Designing a minibinder for a bacterial dodecin domain-containing protein

The starting design is a helical minibinder of 75 residues that lays its second and third helices against the strands and a helix of its target, a bacterial dodecin domain-containing protein.

Target: MPIARVTELSATSDQSFEDAINQGVSRATNTLRNVESAWIKDMNVMIENGNISAYKVNMAITFVLEEGEQPG

Starting design: SAIDFDALEAALDRFLRNSSLSSAVKSSARRLFRSIRRIYRALRANGVSDATITRTIRRAFRILVQFLRRALEAS

Co-folded model of the target and the binder:
């Protein structure tokens, strides 16, 4: 039975929520093996002078560890 | 000019009730919905234009829908 593990990260974009998610997933895949999914825990915007200046997502990244048997 | 978040929340609750999604997924979906509502309120309170508010909220809801779609595909 595979073991899933969760790590949390936050990503920010000046373009969109979608870009922030993509940046967060890219950071996770550069660090973790077998990234399976991302849960969006929270979304926020930063507002300056009546305009949106940044899009922020807080993510939980699920990745699959080797099962109880180490592949060789 | 207000988005009817009460009607949208009822629709989300009906969808989740009728789904086989896990409690963790359902909790995440509800948290995202509440985040979108808070973003809406913040945008209104800070004088953001209606056009920008509508576009931003639609995009945020698209993310929620895509999250749910992916979770259904995995179930």

Binder helix 2 runs along target strand residues I40 to I47, while helix 3 covers target F17, I21 and I52. Target residues are always marked as such, and all others are the binder's. Every structure and every shift in binding here comes from computation, not experiment. Each round mutates the working design, meaning the best so far, and only improvements carry forward.

1. Problem: A24 grazes target W39, I39 rests on target F17, M43, N44 and V45, and A60 meets target F17. Does A24G+I39L+A60L leave binding unchanged? Solution: No, predicted binding drops sharply, and no reliable pose emerges. Glycine may loosen helix 2, or L60 may crowd the interface, but the effects cannot be separated.

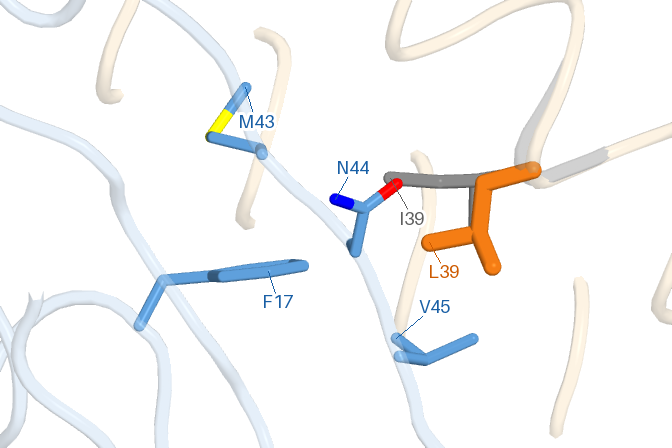
I39L overlaid on the earlier pose by target F17, M43, N44 and V45, with the old side chain gray, the new one orange and target residues blue. The close-ups each come from a single predicted structure, whose polar contacts are dashed; the description keeps to bonds found in a majority of the models.

2. Problem: L32 touches target I40, A42 brushes target I47, and L43 covers target I47 and I52. Would L32K+A42I+L43K strengthen the binder's grip? Solution: No, the modelled grip is far weaker, with no dependable placement. The lysines probably bring charge onto greasy surfaces that leucine suits.

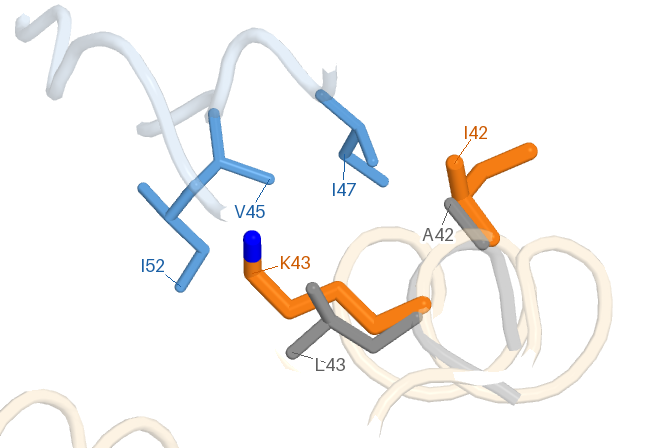
L43K+A42I overlaid on the earlier pose, near target V45, I47 and I52.

3. Problem: R31 skims target K41, S35 hydrogen-bonds to target D42, and I39 sits over target F17 and M43 to V45. What is the expected outcome of R31D+S35L+I39F? Solution: Probably much diminished binding. The pose is uncertain, but leucine cannot make serine's hydrogen bond, and phenylalanine may be too bulky.

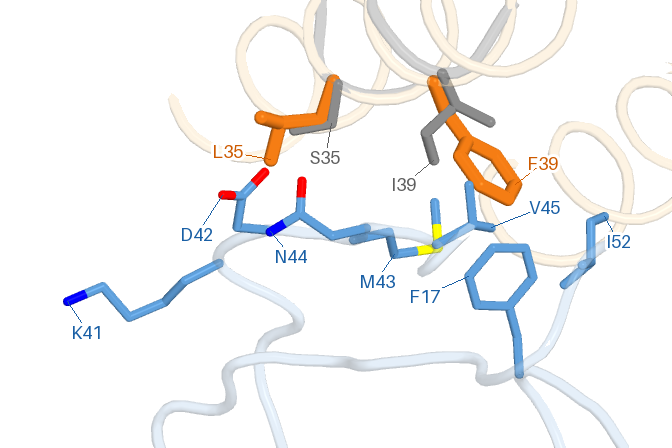
I39F+S35L overlaid on the earlier pose, near target F17, D42, M43 and V45.

4. Problem: D13 has no lasting target contact, I39 lies on target F17 and M43 to V45, and R59 just reaches target E18. Is D13N+I39L+R59E an improvement or a regression? Solution: A predicted improvement, and the new working design. L39 rests on target F17 and V45. E59 touches target F17 and hydrogen-bonds to the backbone of target F17 and E18, which plausibly outweighs repulsion from the latter's charge. S35 also gains a hydrogen bond to the backbone of target M43. No single mutation can claim the gain, but I39L is evidently tolerable, pointing suspicion at its partners in round 1.

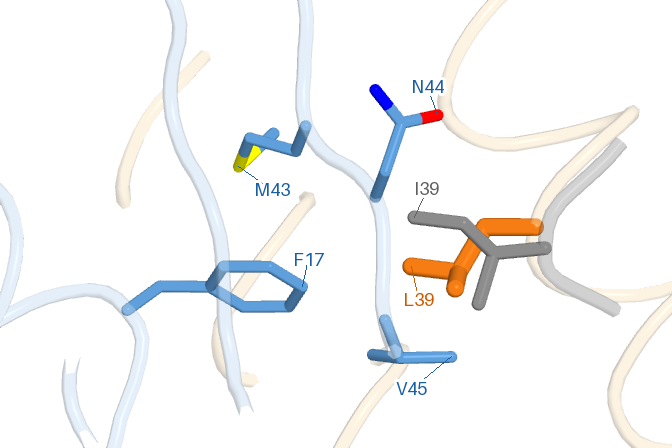
I39L among target F17, M43, N44 and V45.

5. Problem: R31 skims target K41, V48 leans on target I47, and E59 bonds to the backbone of target F17 and E18. Does R31E+V48H+E59Y leave binding unchanged? Solution: No, computed binding falls steeply, without a trustworthy pose. Tyrosine likely forfeits the backbone bonds, though the other mutations may also hurt.

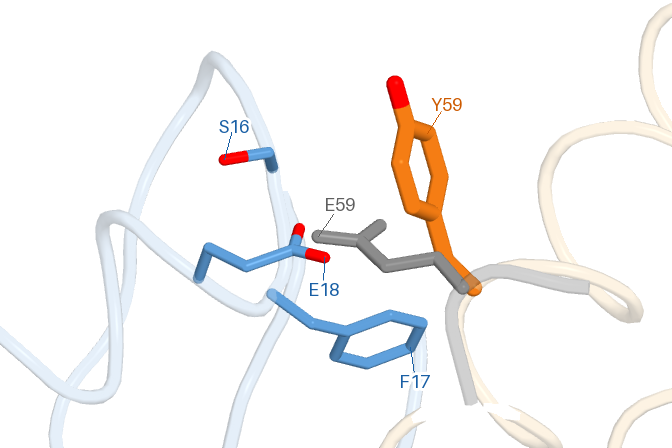
E59Y beside target S16, F17 and E18.

6. Problem: N46 lies against target I47. Would N46D strengthen the grip? Solution: No, it is predicted to weaken it greatly. D46 still touches target I47, but the binder shifts and V48 loses that same partner. Since the size hardly changes, negative charge beside a hydrophobic residue is the likely cost.

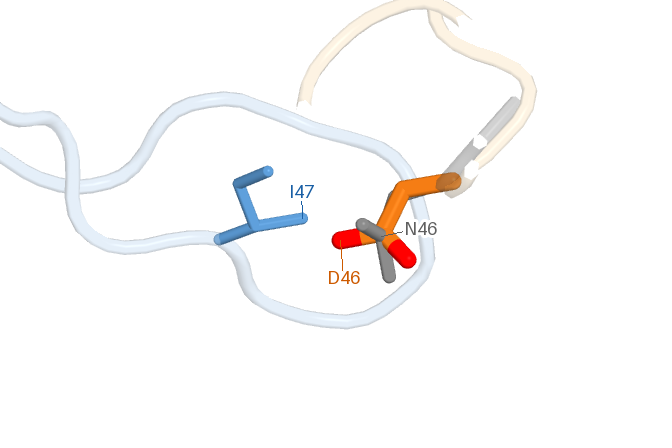
N46D beside target I47.

7. Problem: N46 contacts target I47, and I63 nestles among target F17, I21 and M43. What should we expect from N46L+I63W? Solution: Probably a large loss of binding, and the binder has no convincing placement. Tryptophan may overfill the space that isoleucine occupies, although N46L could share the blame.

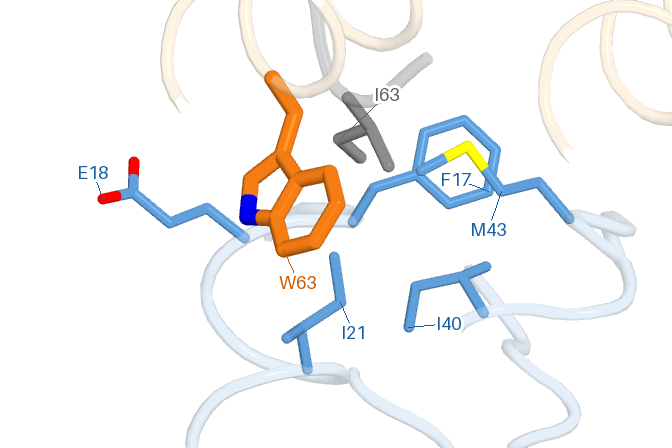
I63W near target F17, I21 and M43.

8. Problem: T56 touches target F17 and I52, A60 meets target M43, and I63 contacts target F17, I21 and M43. Is T56I+A60L+I63E an improvement or a regression? Solution: A severe predicted regression, with the pose unresolved. Burying glutamate among hydrophobic residues is probably costly, and A60L again comes under suspicion for its bulk.

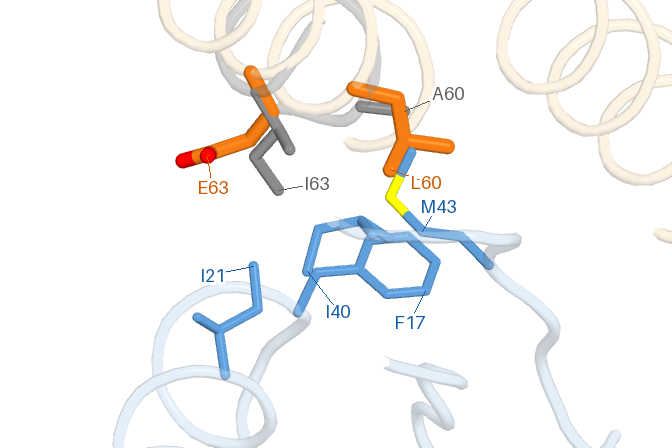
I63E+A60L overlaid on the earlier pose, near target F17, I21, I40 and M43.

9. Problem: S28 makes only glancing contact with target W39. Does S28A leave binding unchanged? Solution: No, predicted binding goes up, and the mutation is kept. A28 now settles against target W39. Alanine favors helices and offers the ring a small nonpolar surface, and either property could explain the gain.

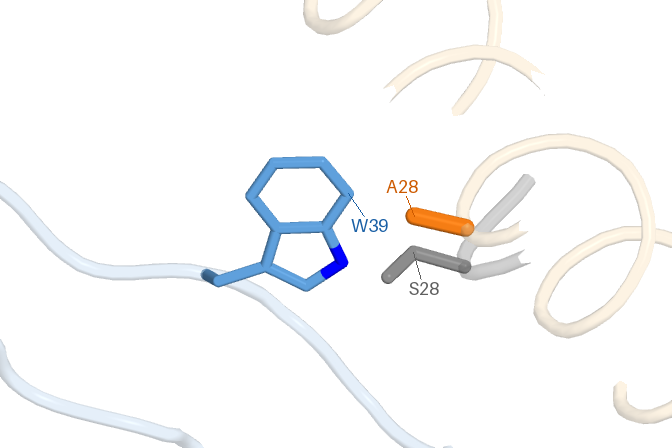
S28A beside target W39.

10. Problem: R31 brushes target K41, S35 hydrogen-bonds to target D42 and the backbone of target M43, and R55 has no stable target partner. Would R31E+S35H+R55F tighten the grip? Solution: No, the computed grip weakens drastically, leaving no credible pose. Histidine may not fit where the small serine makes its bonds.

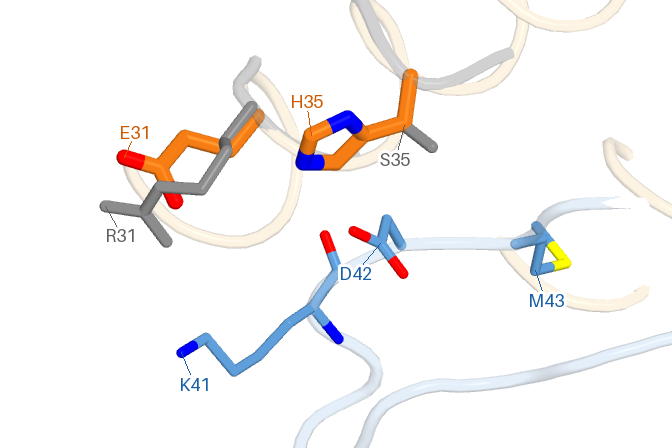
S35H+R31E near target K41, D42 and M43.

11. Problem: I63 sits among target F17, I21 and M43, and F67 rests on target W39. What is the expected outcome of I63M+F67W? Solution: Probably improved binding, so both enter the working design. M63 touches target E18, I21 and M43, while W67 stays on target W39 and hydrogen-bonds to the backbone of target A38. That bond may help offset the loss of R38's salt bridge to target D42 and S35's bond to target M43.

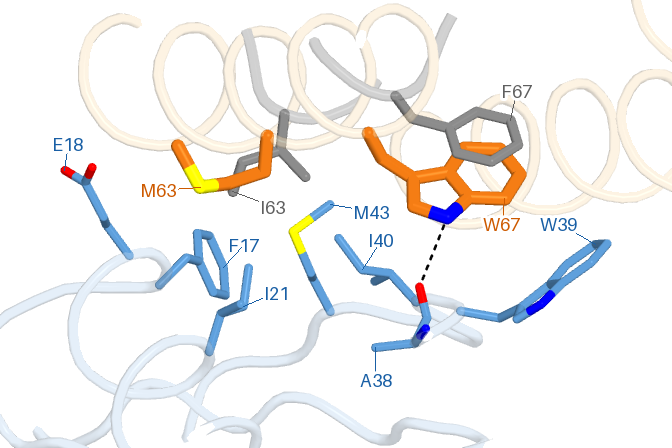
I63M+F67W near target E18, I21, A38, W39 and M43.

12. Problem: N46 still lies against target I47. Is N46D an improvement or a regression over this working design? Solution: A predicted regression, though milder than in round 6. D46 keeps its contact, but V48 again parts from target I47, reinforcing the inference that an acid is unwelcome here.

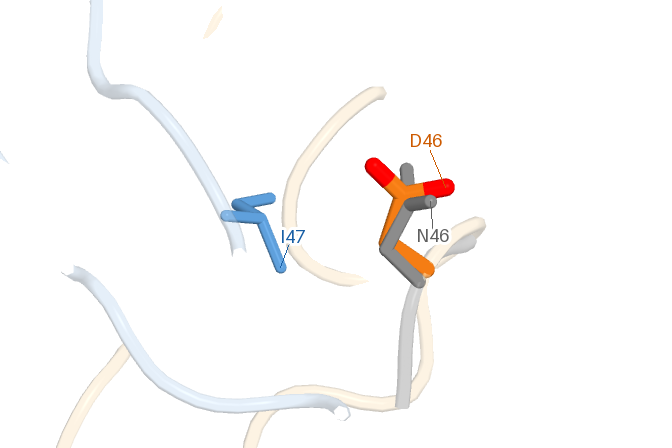
N46D next to target I47.

13. Problem: A24 grazes target W39, and A28 rests against it. Does A24Q+A28V leave binding unchanged? Solution: No, modelled binding goes far down. Both new side chains touch target W39, but V25 loses its hold on that ring. The larger residues probably keep the helix from seating closely.

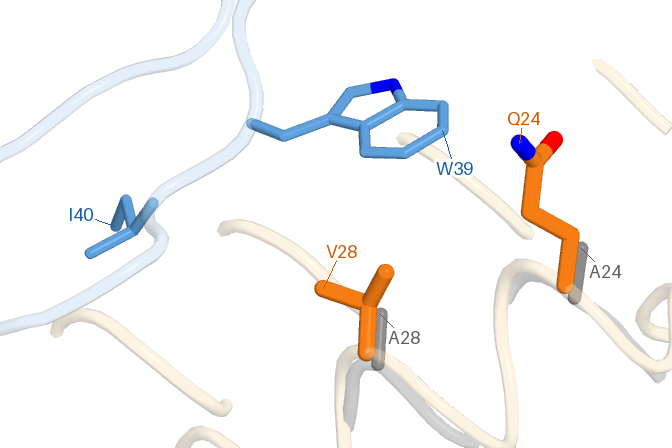
A28V+A24Q near target W39 and I40.

14. Problem: S35 touches target D42, T52 meets target I52, and E59 lies on target S16 and F17 while bonding to the backbone of target F17 and E18. Would S35M+T52S+E59N strengthen the grip? Solution: No, the predicted grip is much weaker. Without a reliable pose the cause is unclear, but as in rounds 3 and 10, something larger replaces S35.

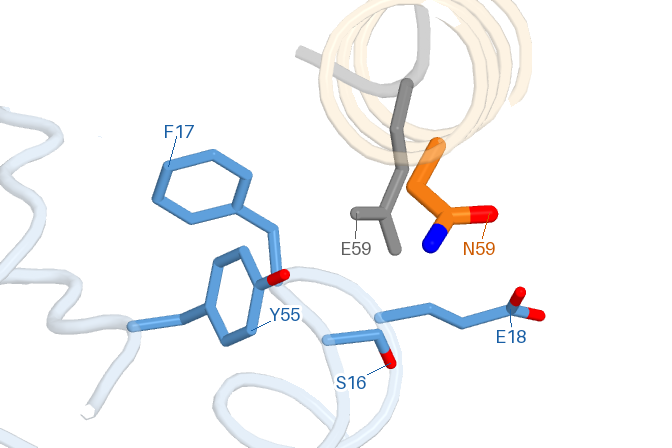
E59N near target S16, F17, E18 and Y55.

15. Problem: G47, in the binder's loop, skims target G50, and E59 holds the backbone of target F17 and E18. What should we expect from G47I+E59N? Solution: Probably greatly diminished binding. Binder I47 still only skims target G50. N59 keeps its contact and backbone bond with target F17, but loses target S16 and the bond to target E18. Weaker anchoring, or a loop strained without glycine, could be responsible.

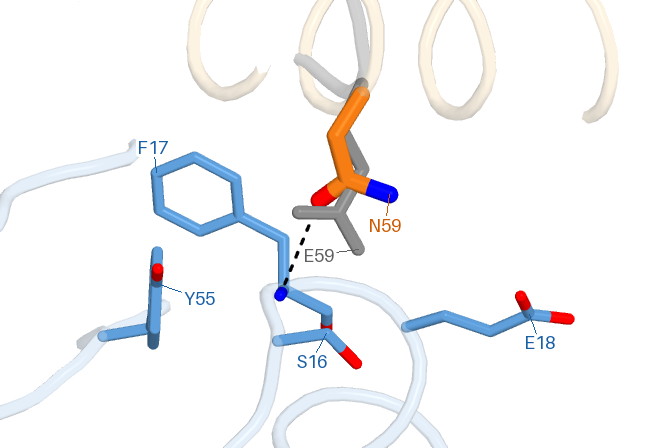
E59N with target S16, F17, E18 and Y55.

16. Problem: L43 covers target I52, and V48 covers target I47. Is L43E+V48Q an improvement or a regression? Solution: A large computed regression, with no settled placement. Echoing round 2, charged or polar side chains seem poor partners for these target isoleucines.

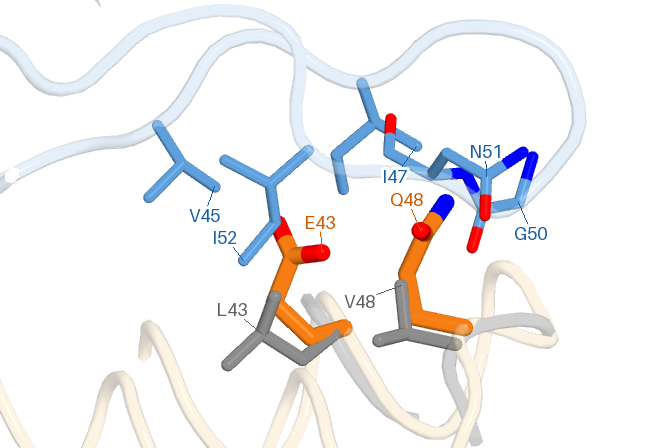
V48Q+L43E overlaid on the earlier pose, near target V45, I47 and I52.

17. Problem: I36 touches target M43, R55 lacks a lasting target contact, and T56 meets target F17 and I52. Does I36F+R55M+T56W leave binding unchanged? Solution: No, predicted binding plunges, and the pose is uncertain. Two added aromatic side chains may be more than this closely fitted region can hold.

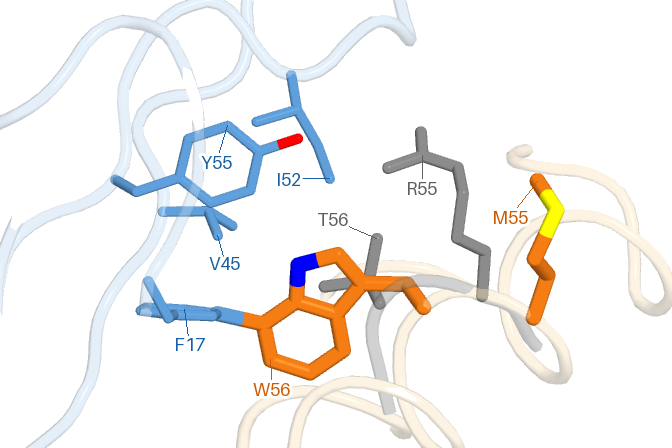
T56W+R55M near target F17, V45, I52 and Y55.

18. Problem: A42 brushes target I47, M63 touches target E18, I21 and M43, and W67 engages target A38 and W39. Would A42K+M63I+W67F strengthen the grip? Solution: Yes, predicted binding strengthens, and this becomes the working design. K42 lies along target I47 and hydrogen-bonds to target N44 and the backbone of target V45. I63 regains target F17, and F67 gives up the bond to target A38. R38's salt bridge and S35's backbone bond both return. Because round 11 is undone, only A42K separates this variant from the round 9 design, so lysine earns the credit over that design, probably through its reach to new polar partners.

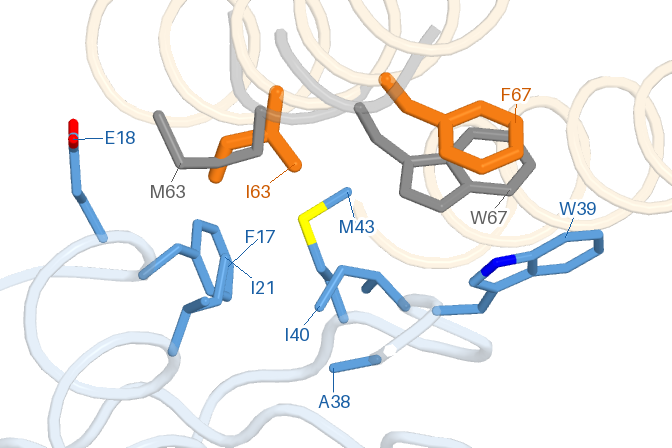
M63I+W67F near target F17, I21, A38, W39 and M43.

19. Problem: L32 rests on target I40 and M43. What is the expected outcome of L32F? Solution: Probably diminished binding. F32 keeps both partners, but packing is lost between A24 and target W39, S35 and target D42, and I36 and target M43. The ring likely props helix 2 away from the strand.

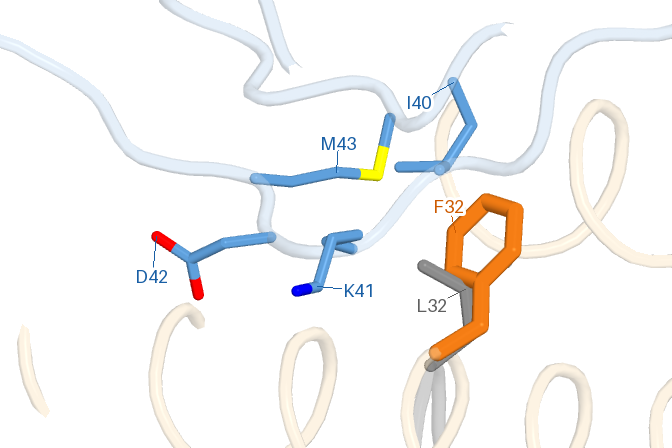
L32F near target I40, K41, D42 and M43.

The best design overall comes from round 18. It carries D13N+S28A+I39L+A42K+R59E, has a confidently modelled interface, and is predicted to bind far better than the start.

Final design: SAIDFDALEAALNRFLRNSSLSSAVKSAARRLFRSIRRLYRKLRANGVSDATITRTIREAFRILVQFLRRALEAS

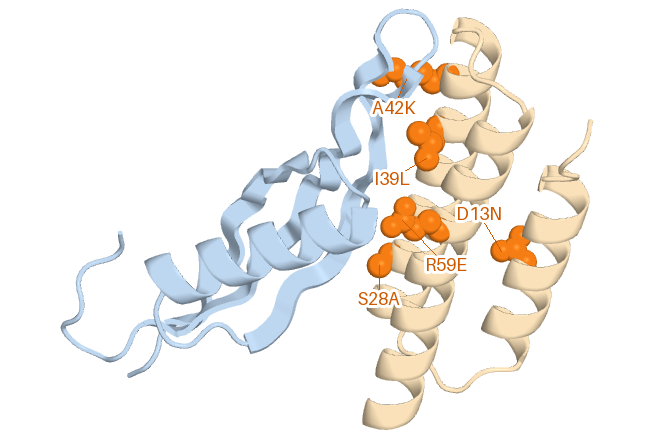
The final complex, with the target pale blue, the binder pale orange and side chains that differ from the start as orange spheres.

What does this target want from a binder? The predictions favor a hydrophobic core of moderate size: L32, I36, L39, A60 and I63 over the patch formed by target F17, I21, I40, M43 and V45, with T56 alongside. L43 and V48 cover target I52 and I47. Small residues at 24 and 28 join V25 and an aromatic at 67 around target W39. Methionine at 63 paired with tryptophan at 67 also does well.

Around that core, they favor well-placed polar groups: S35 and R38 at target D42, K42 reaching target N44 and the backbone of target V45, and E59 accepting hydrogen bonds from the backbone of target F17 and E18.

They most directly disfavor aspartate at 46 and phenylalanine at 32. Combined mutations also warn against charge at 32, 43 or 63, and against extra bulk at 24, 28, 35, 56 or 60. A larger side chain can keep its own contacts while costing its neighbors theirs.